Mutational analysis of a minibinder against the anthranilate 1,2-dioxygenase small subunit

The target is the small subunit of anthranilate 1,2-dioxygenase, a bacterial enzyme. The site combines a loop spanning target residues 57–65, neighbouring helices bearing E51, R73 and S76, strand residues including S49 and F150, and a loop running from H153 to V160.

Target sequence: MMGLPTLEQMQLQHAAAQVNALHAELIDDDRLEEWPDLFEENCRYSVISAENHNRSLNLAAVFCDSRGMLVDRIVSLRRANIFPAHSYRHILGPTRVKSTSGQIVTTQTNYVVLMTRNDGQTSIYNSGKYVDEIDVSGAAPRFLSKTAIFDTHLIDTMMVRPI

The 80-residue starting binder meets this surface with helix 2, helix 3 and the loop between them.

Starting sequence: SEEEDKEYKKELDKAIKILEKALKLVKEKKYDPEEIEKIIKELFKTLLDLQKKQNPKFFFRFDKAVLMHMKLANLFNQQQ

Backbone model:
């Protein structure tokens, strides 16, 4: 059973929650060119099924091992003119701090991404949890790693935008 | 390089073709389970190698291949 948090613990949880909220905001508002700035230069970003993650299988649906690769992915998305217009909305659960090691905070946050089509229909596009390592050593928190572990067994739509 | 892009595309297209055929067979329940299991394992290795190479020209086609592989494995496991 956890006791009441210290001020420092509250500040860390708040910082982690804020960077996750900003992650969702940038993606949902189509501010994708700003999104890689939330990550360290030597970061990891993975979108992986729960099955592969639980079996320690490293094949991810989306995998980037640097901020440069995140930028490359956004550039590729903008140059590809084949994606239908959709709007996305992240709904995030509370960000729970699992542990700290030096200036790195490990967190877990549940997520749902809703998708609204041009006909006004809203459906669940993707859901799961983020397991993140967040570097709080600088002026602003940044992801050292973000792993989106999704629970859906069937995926009908290609994941072209970040989750 | 242009030559590296051609080799990447060739390997990726081959994997997708195999995935399409395997998915059809599993959906129709017309398969030898040992053969499908072998395909899933072999294509996992192929896709992991392609993931490590990360070619920006083919990001989304590679992502599709991984999703197809996940769908194949999930559907196959459900039928066992």
């Amino acid at each position: 059973m956890m006791g009441l948090p210290t001020l420092e613990q509250m500040q860390l949880q708040h910082a982690a929650a804020q960077v996750n909220a900003l992650h969702a905001e940038l993606i949902d508002d189509d501010r994708l060119e700003e999104w890689p700035d939330l990550f360290e230069e030597n970061c990891r970003y993975s979108v992986i099924s729960a099955e592969n993650h639980n079996r320690s299988l490293n094949l991810a649906a989306v995998f980037c091992d640097s901020r440069g690769m995140l930028v490359d992915r956004i550039v590729s998305l903008r140059r590809a003119n084949i994606f239908p217009a959709h709007s996305y909305r992240h709904i995030l659960g509370p960000t729970r701090v699992k542990s700290t090691s030096g200036q790195i905070v490990t967190t877990q946050t549940n997520y749902v991404v809703l998708m609204t089509r041009n006909d006004g229909q809203t459906s669940i596009y993707n859901s799961g949890k983020y397991v993140d390592e967040i570097d709080v050593s600088g002026a602003a928190p940044r992801f050292l790693s973000k792993t989106a572990i999704f629970d859906t067994h069937l995926i009908d739509t290609m994941m072209v935008r970040p989750i | 390089s242009e030559e590296e892009d051609k080799e990447y595309k060739k390997e990726l297209d081959k994997a997708i073709k195999i995935l399409e055929k395997a998915l059809k067979l599993v959906k129709e329940k017309k398969y030898d389970p040992e053969e499908i299991e072998k395909i899933i394992k072999e294509l996992f290795k192929t896709l992991l190698d392609l993931q490590k190479k990360q070619n920006p020209k083919f990001f989304f086609r590679f992502d599709k291949a991984v999703l197809m592989h996940m769908k194949l494995a999930n559907l196959f496991n459900q039928q066992q």

All structures and outcomes are computed, and none has been tested by experiment. Each candidate is made from, and compared with, the incumbent, the best design so far. Residues belong to the binder unless assigned to the target.

1. Q54K+V66A alters a loop glutamine that rests against target F63 and M69, and a helix 3 valine that contacts target L59 and A61. In this model, the pair leaves the binder far better at binding and becomes the incumbent. K54 forms a salt bridge with target D65, while A66 only grazes the target, and L67, H69 and M70 gain contacts with its 57–65 loop. Charge pairing and closer seating of helix 3 may both contribute.

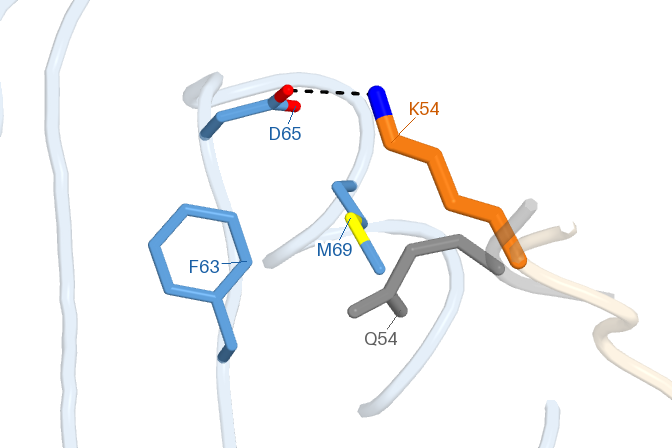
Q54K beside target F63, D65 and M69, with the old side chain gray, the new one orange and target residues blue. These views use one predicted model apiece and draw its polar contacts as dashes; some don't hold up in repeat predictions, and the text doesn't count them.

2. M70N replaces a helix 3 methionine lying against target I48, S49, A60, A61 and F150. The mutation is predicted to disfavor binding. Asparagine hydrogen-bonds to target N52 but gives up all the former contacts, suggesting that a polar bond cannot repay the loss of a long, nonpolar side chain here.

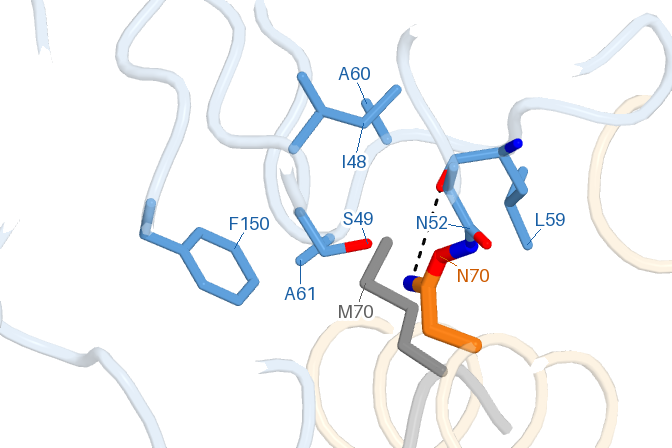
M70N among target I48, S49, N52, A60, A61 and F150.

3. F44M changes a helix 2 phenylalanine that covers target L57 and L59. The modeled complex suggests essentially unchanged binding, and the incumbent stays. Methionine reaches both leucines, so this patch seems to accept a nonpolar partner without a ring.

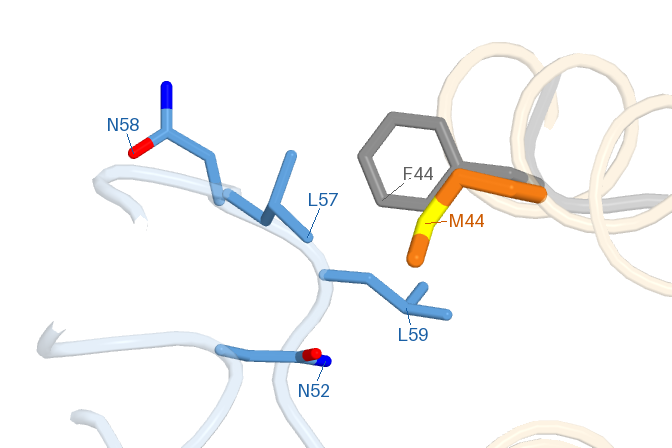
F44M near target L57, N58 and L59.

4. F44Y+A66V adds a hydroxyl to that same ring and restores valine where alanine skims target A60 and A61. The combination is predicted to be detrimental to binding. Y44 keeps both leucines and hydrogen-bonds to the backbone of target N58, and V66 regains target L59 and A61. These gains do not explain the decline; valine may hold helix 3 away, but its effect is not isolated.

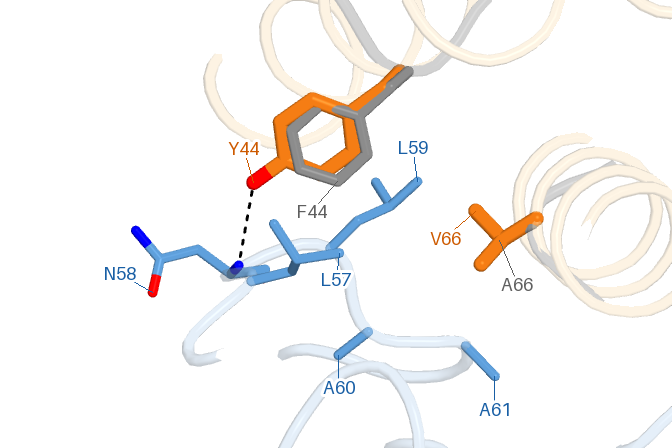
F44Y+A66V along target L57, N58, L59, A60 and A61.

5. M70L places leucine where methionine reaches target I48, S49, A60, A61 and F150. The binder may well bind far less avidly, the model indicates. Its pose shifts, and of those partners L70 retains only target S49 and F150. Since both leucine and asparagine fall short, methionine's length and flexibility probably matter beyond its hydrophobicity.

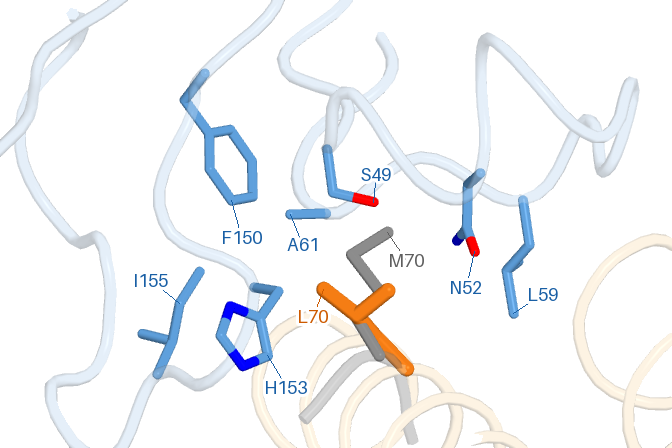
M70L near target S49, A61 and F150.

6. N77R replaces a helix 3 asparagine that hydrogen-bonds to target E51. In this model, the mutation leaves the binder better at binding, and it joins Q54K+V66A in the incumbent. Arginine forms a salt bridge with target E51, to which N74 also gains a hydrogen bond. This pairing apparently outweighs any repulsion from target R55, which the new side chain also touches.

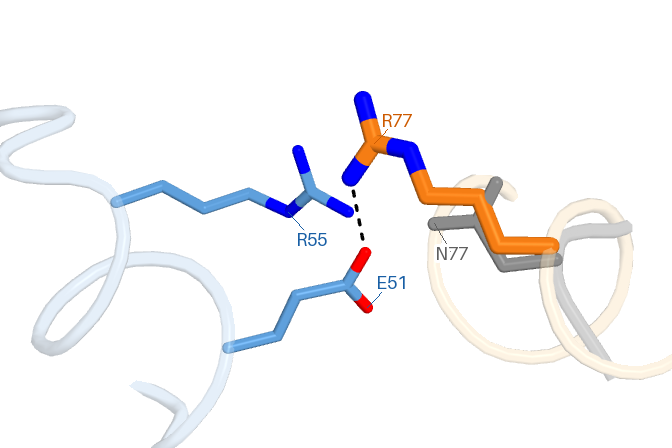
N77R beside target E51 and R55.

7. F44M+D63A changes the ring over target L57 and L59 and removes a helix 3 aspartate that contacts target A61, hydrogen-bonds to the backbone of target V62 and pairs with target R73. Together they strongly disfavor binding in the prediction, which yields no reliable placement of the binder. Because F44M alone was neutral on the previous incumbent, losing the aspartate's polar bonds is the likelier cause.

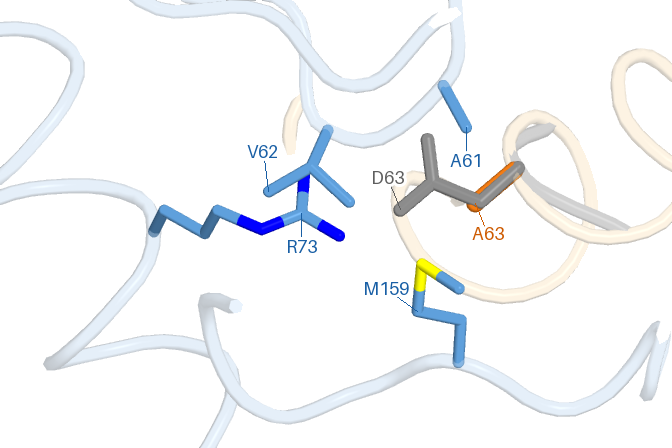
D63A, laid onto the earlier design's pose, with target A61, V62, R73 and M159.

8. N74V replaces a helix 3 asparagine that hydrogen-bonds to target E51 and leans on target H153. The modeled complex suggests that binding loosens relative to the incumbent. Valine only brushes the glutamate, and M70 loses target I48. A nonpolar side chain offers no hydrogen bond donor and is probably a poor neighbour for this carboxylate.

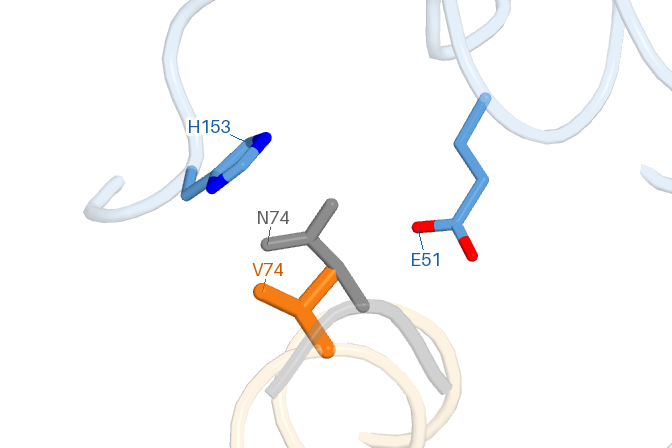
N74V beside target E51 and H153.

9. L48F+Q51L alters two helix 2 residues: L48 touches target N58, while Q51 hydrogen-bonds to the backbone of target N58 and A60 and contacts target F63. The pair is predicted to be highly detrimental, leaving the binder's position uncertain. Leucine cannot reproduce the amide's bonds and phenylalanine may crowd the loop, although their effects cannot be separated.

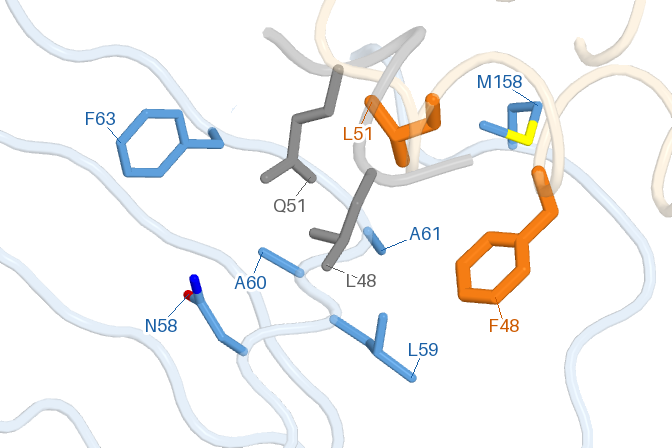
L48F+Q51L near target N58, L59, A60 and F63.

10. L48E introduces a charge where leucine lies against target N58. By prediction, this binder may well bind much less avidly. Glutamate makes only glancing contact with target N58 and L59, and N74 loses a hydrogen bond to target E51. The carboxylate presumably sacrifices packing without finding a charged partner.

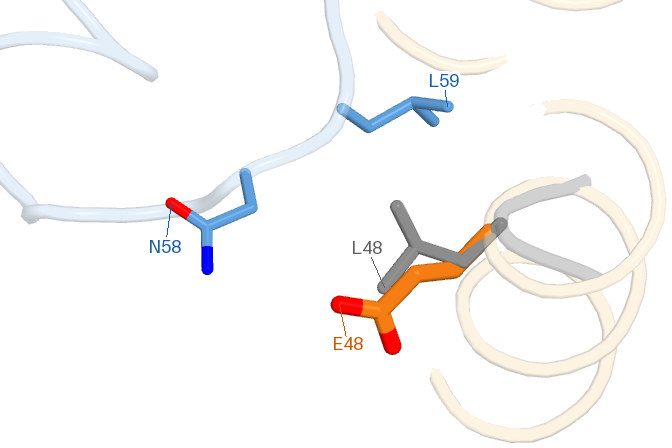
L48E beside target N58 and L59.

11. H69Y enlarges a helix 3 histidine that rests on target L59. In this model, the binder appears far worse at binding. Tyrosine touches the same leucine, so the contacts leave the size of the loss unexplained.

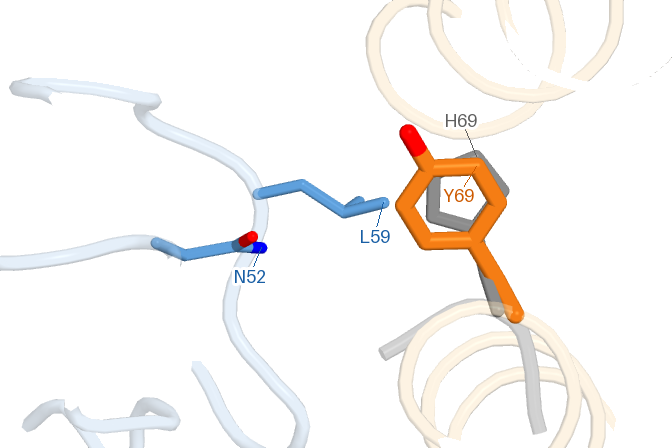
H69Y with target N52 and L59.

12. P56L+F59V replaces a loop proline whose backbone hydrogen-bonds to target S76, and a helix 3 phenylalanine spread across target M69, D72 and R73. The computed influence on binding is about neutral, and neither mutation is kept. L56 now contacts target D72, V59 hardly reaches target R73, and K71 picks up target L154. Either the original contacts are dispensable or the new ones compensate.

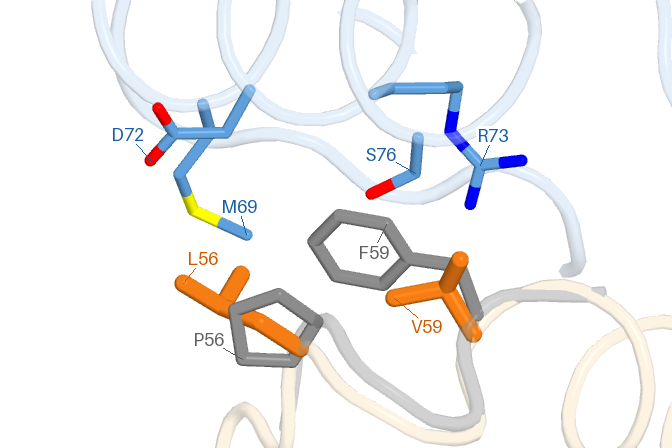
P56L+F59V near target M69, D72, R73 and S76.

13. A66L enlarges the helix 3 alanine, which in this incumbent touches target L59. The model suggests that binding loosens greatly, and no dependable arrangement of the complex emerges. Leucine probably needs more room than the target loop allows, consistent with the poorer result when valine was restored alongside F44Y.

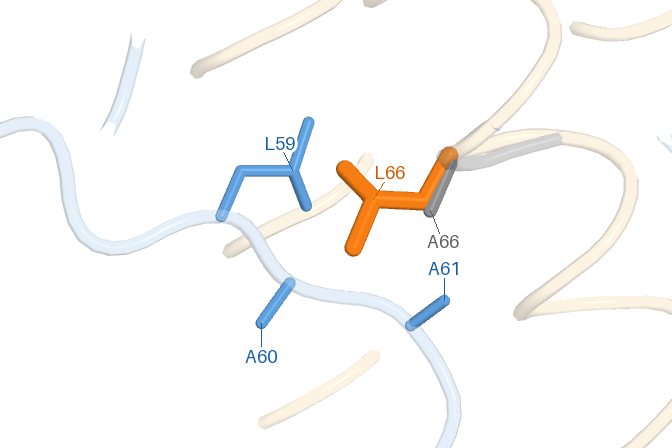
A66L, laid onto the earlier design's pose, against target L59, A60 and A61.

14. L48I+P56F changes the leucine beside target N58 and the proline bonded to target S76. The pair is predicted to be very detrimental to binding. I48 contacts target N58 and L59, whereas F56 loses the hydrogen bond and scarcely meets target D72 and S76. That bond also vanished in the neutral candidate 12, so the ring's bulk or isoleucine's branching may matter more.

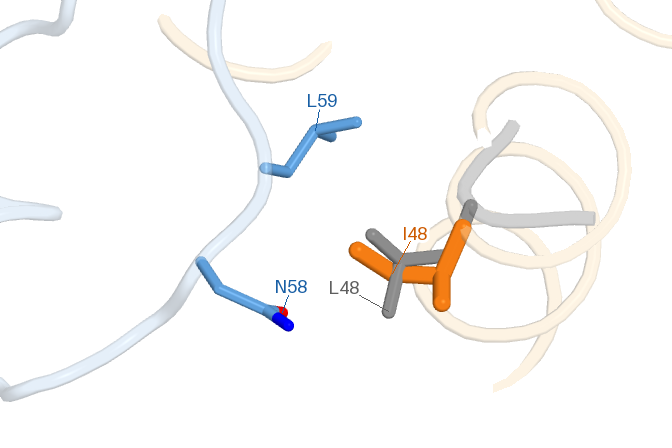
L48I beside target N58 and L59.

15. L67F replaces a helix 3 leucine nestled among target A61, F150, I155, T157 and M159. The prediction is that the binder may well bind far less avidly. Phenylalanine keeps only target I155, and N74 loses a bond to target E51. The rigid ring seems unable to enter the space that leucine fills.

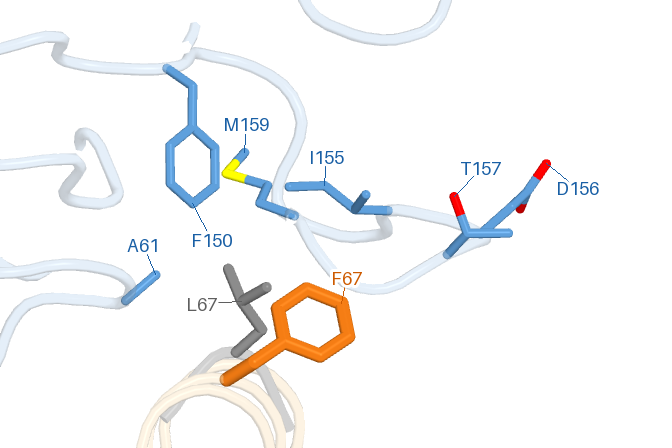
L67F among target A61, F150, I155, T157 and M159.

16. F62A+H69V shortens two helix 3 residues, a phenylalanine that skims target L59 and A60 and the histidine on target L59. In this model, the pair leaves the binder much worse at binding. A62 makes no lasting contact, V69 hardly reaches the leucine, and Q51 and L67 also lose partners. Less cover around target L59 may unsettle the wider interface, though neither mutation is tested alone.

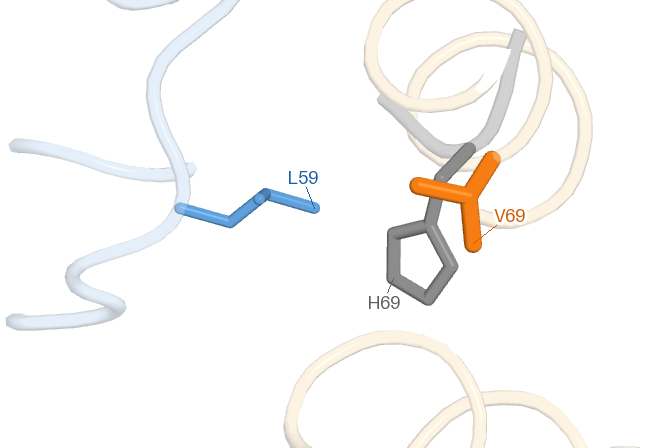
H69V beside target L59.

17. F44N+Q51F replaces the ring over target L57 and L59 and the amide bonded to the backbone of target N58 and A60. The combination is predicted to disfavor binding strongly. N44 only grazes target L59, F51 contacts target F63 and M69 without the hydrogen bonds, and L67 loses much of its packing. Either mismatch in polarity could be responsible.

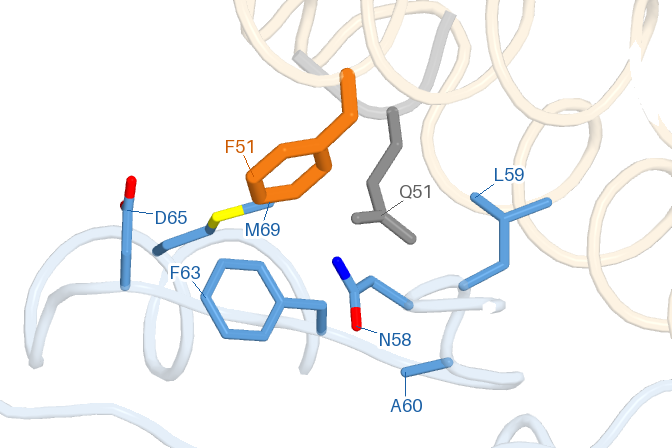
Q51F near target N58, A60, F63 and M69.

The best design overall is candidate 6, Q54K+V66A+N77R, which has a confidently modeled interface and is predicted to bind far better than the starting binder.

Final sequence: SEEEDKEYKKELDKAIKILEKALKLVKEKKYDPEEIEKIIKELFKTLLDLQKKKNPKFFFRFDKAALMHMKLANLFRQQQ

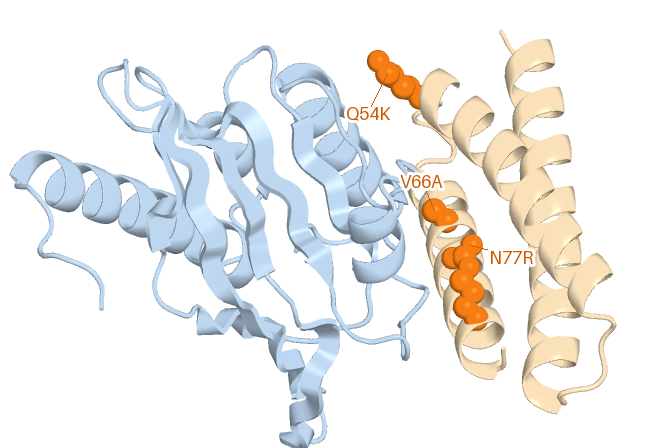
The final complex, with the target pale blue, the binder pale orange and side chains that differ from the start as orange spheres.

The predictions favor a closely fitted nonpolar centre on helix 3: flexible methionine at 70 reaching target I48 and F150, leucine at 67 among target A61, I155 and M159, and a small residue at 66. Around target L57, N58 and L59 they favor phenylalanine or methionine at 44, leucine at 48 and histidine at 69, while 56 and 59 tolerate some change.

The favored polar residues each have a matching partner: R77 and N74 with target E51, D63 with target R73 and, on the evidence of paired mutations only, K54 with target D65 and Q51 with the target loop's backbone. The predictions argue against added bulk at 66, 67 or 69, shorter side chains at 70, a negative charge at 48, and nonpolar replacements at 74 and probably 51 and 63.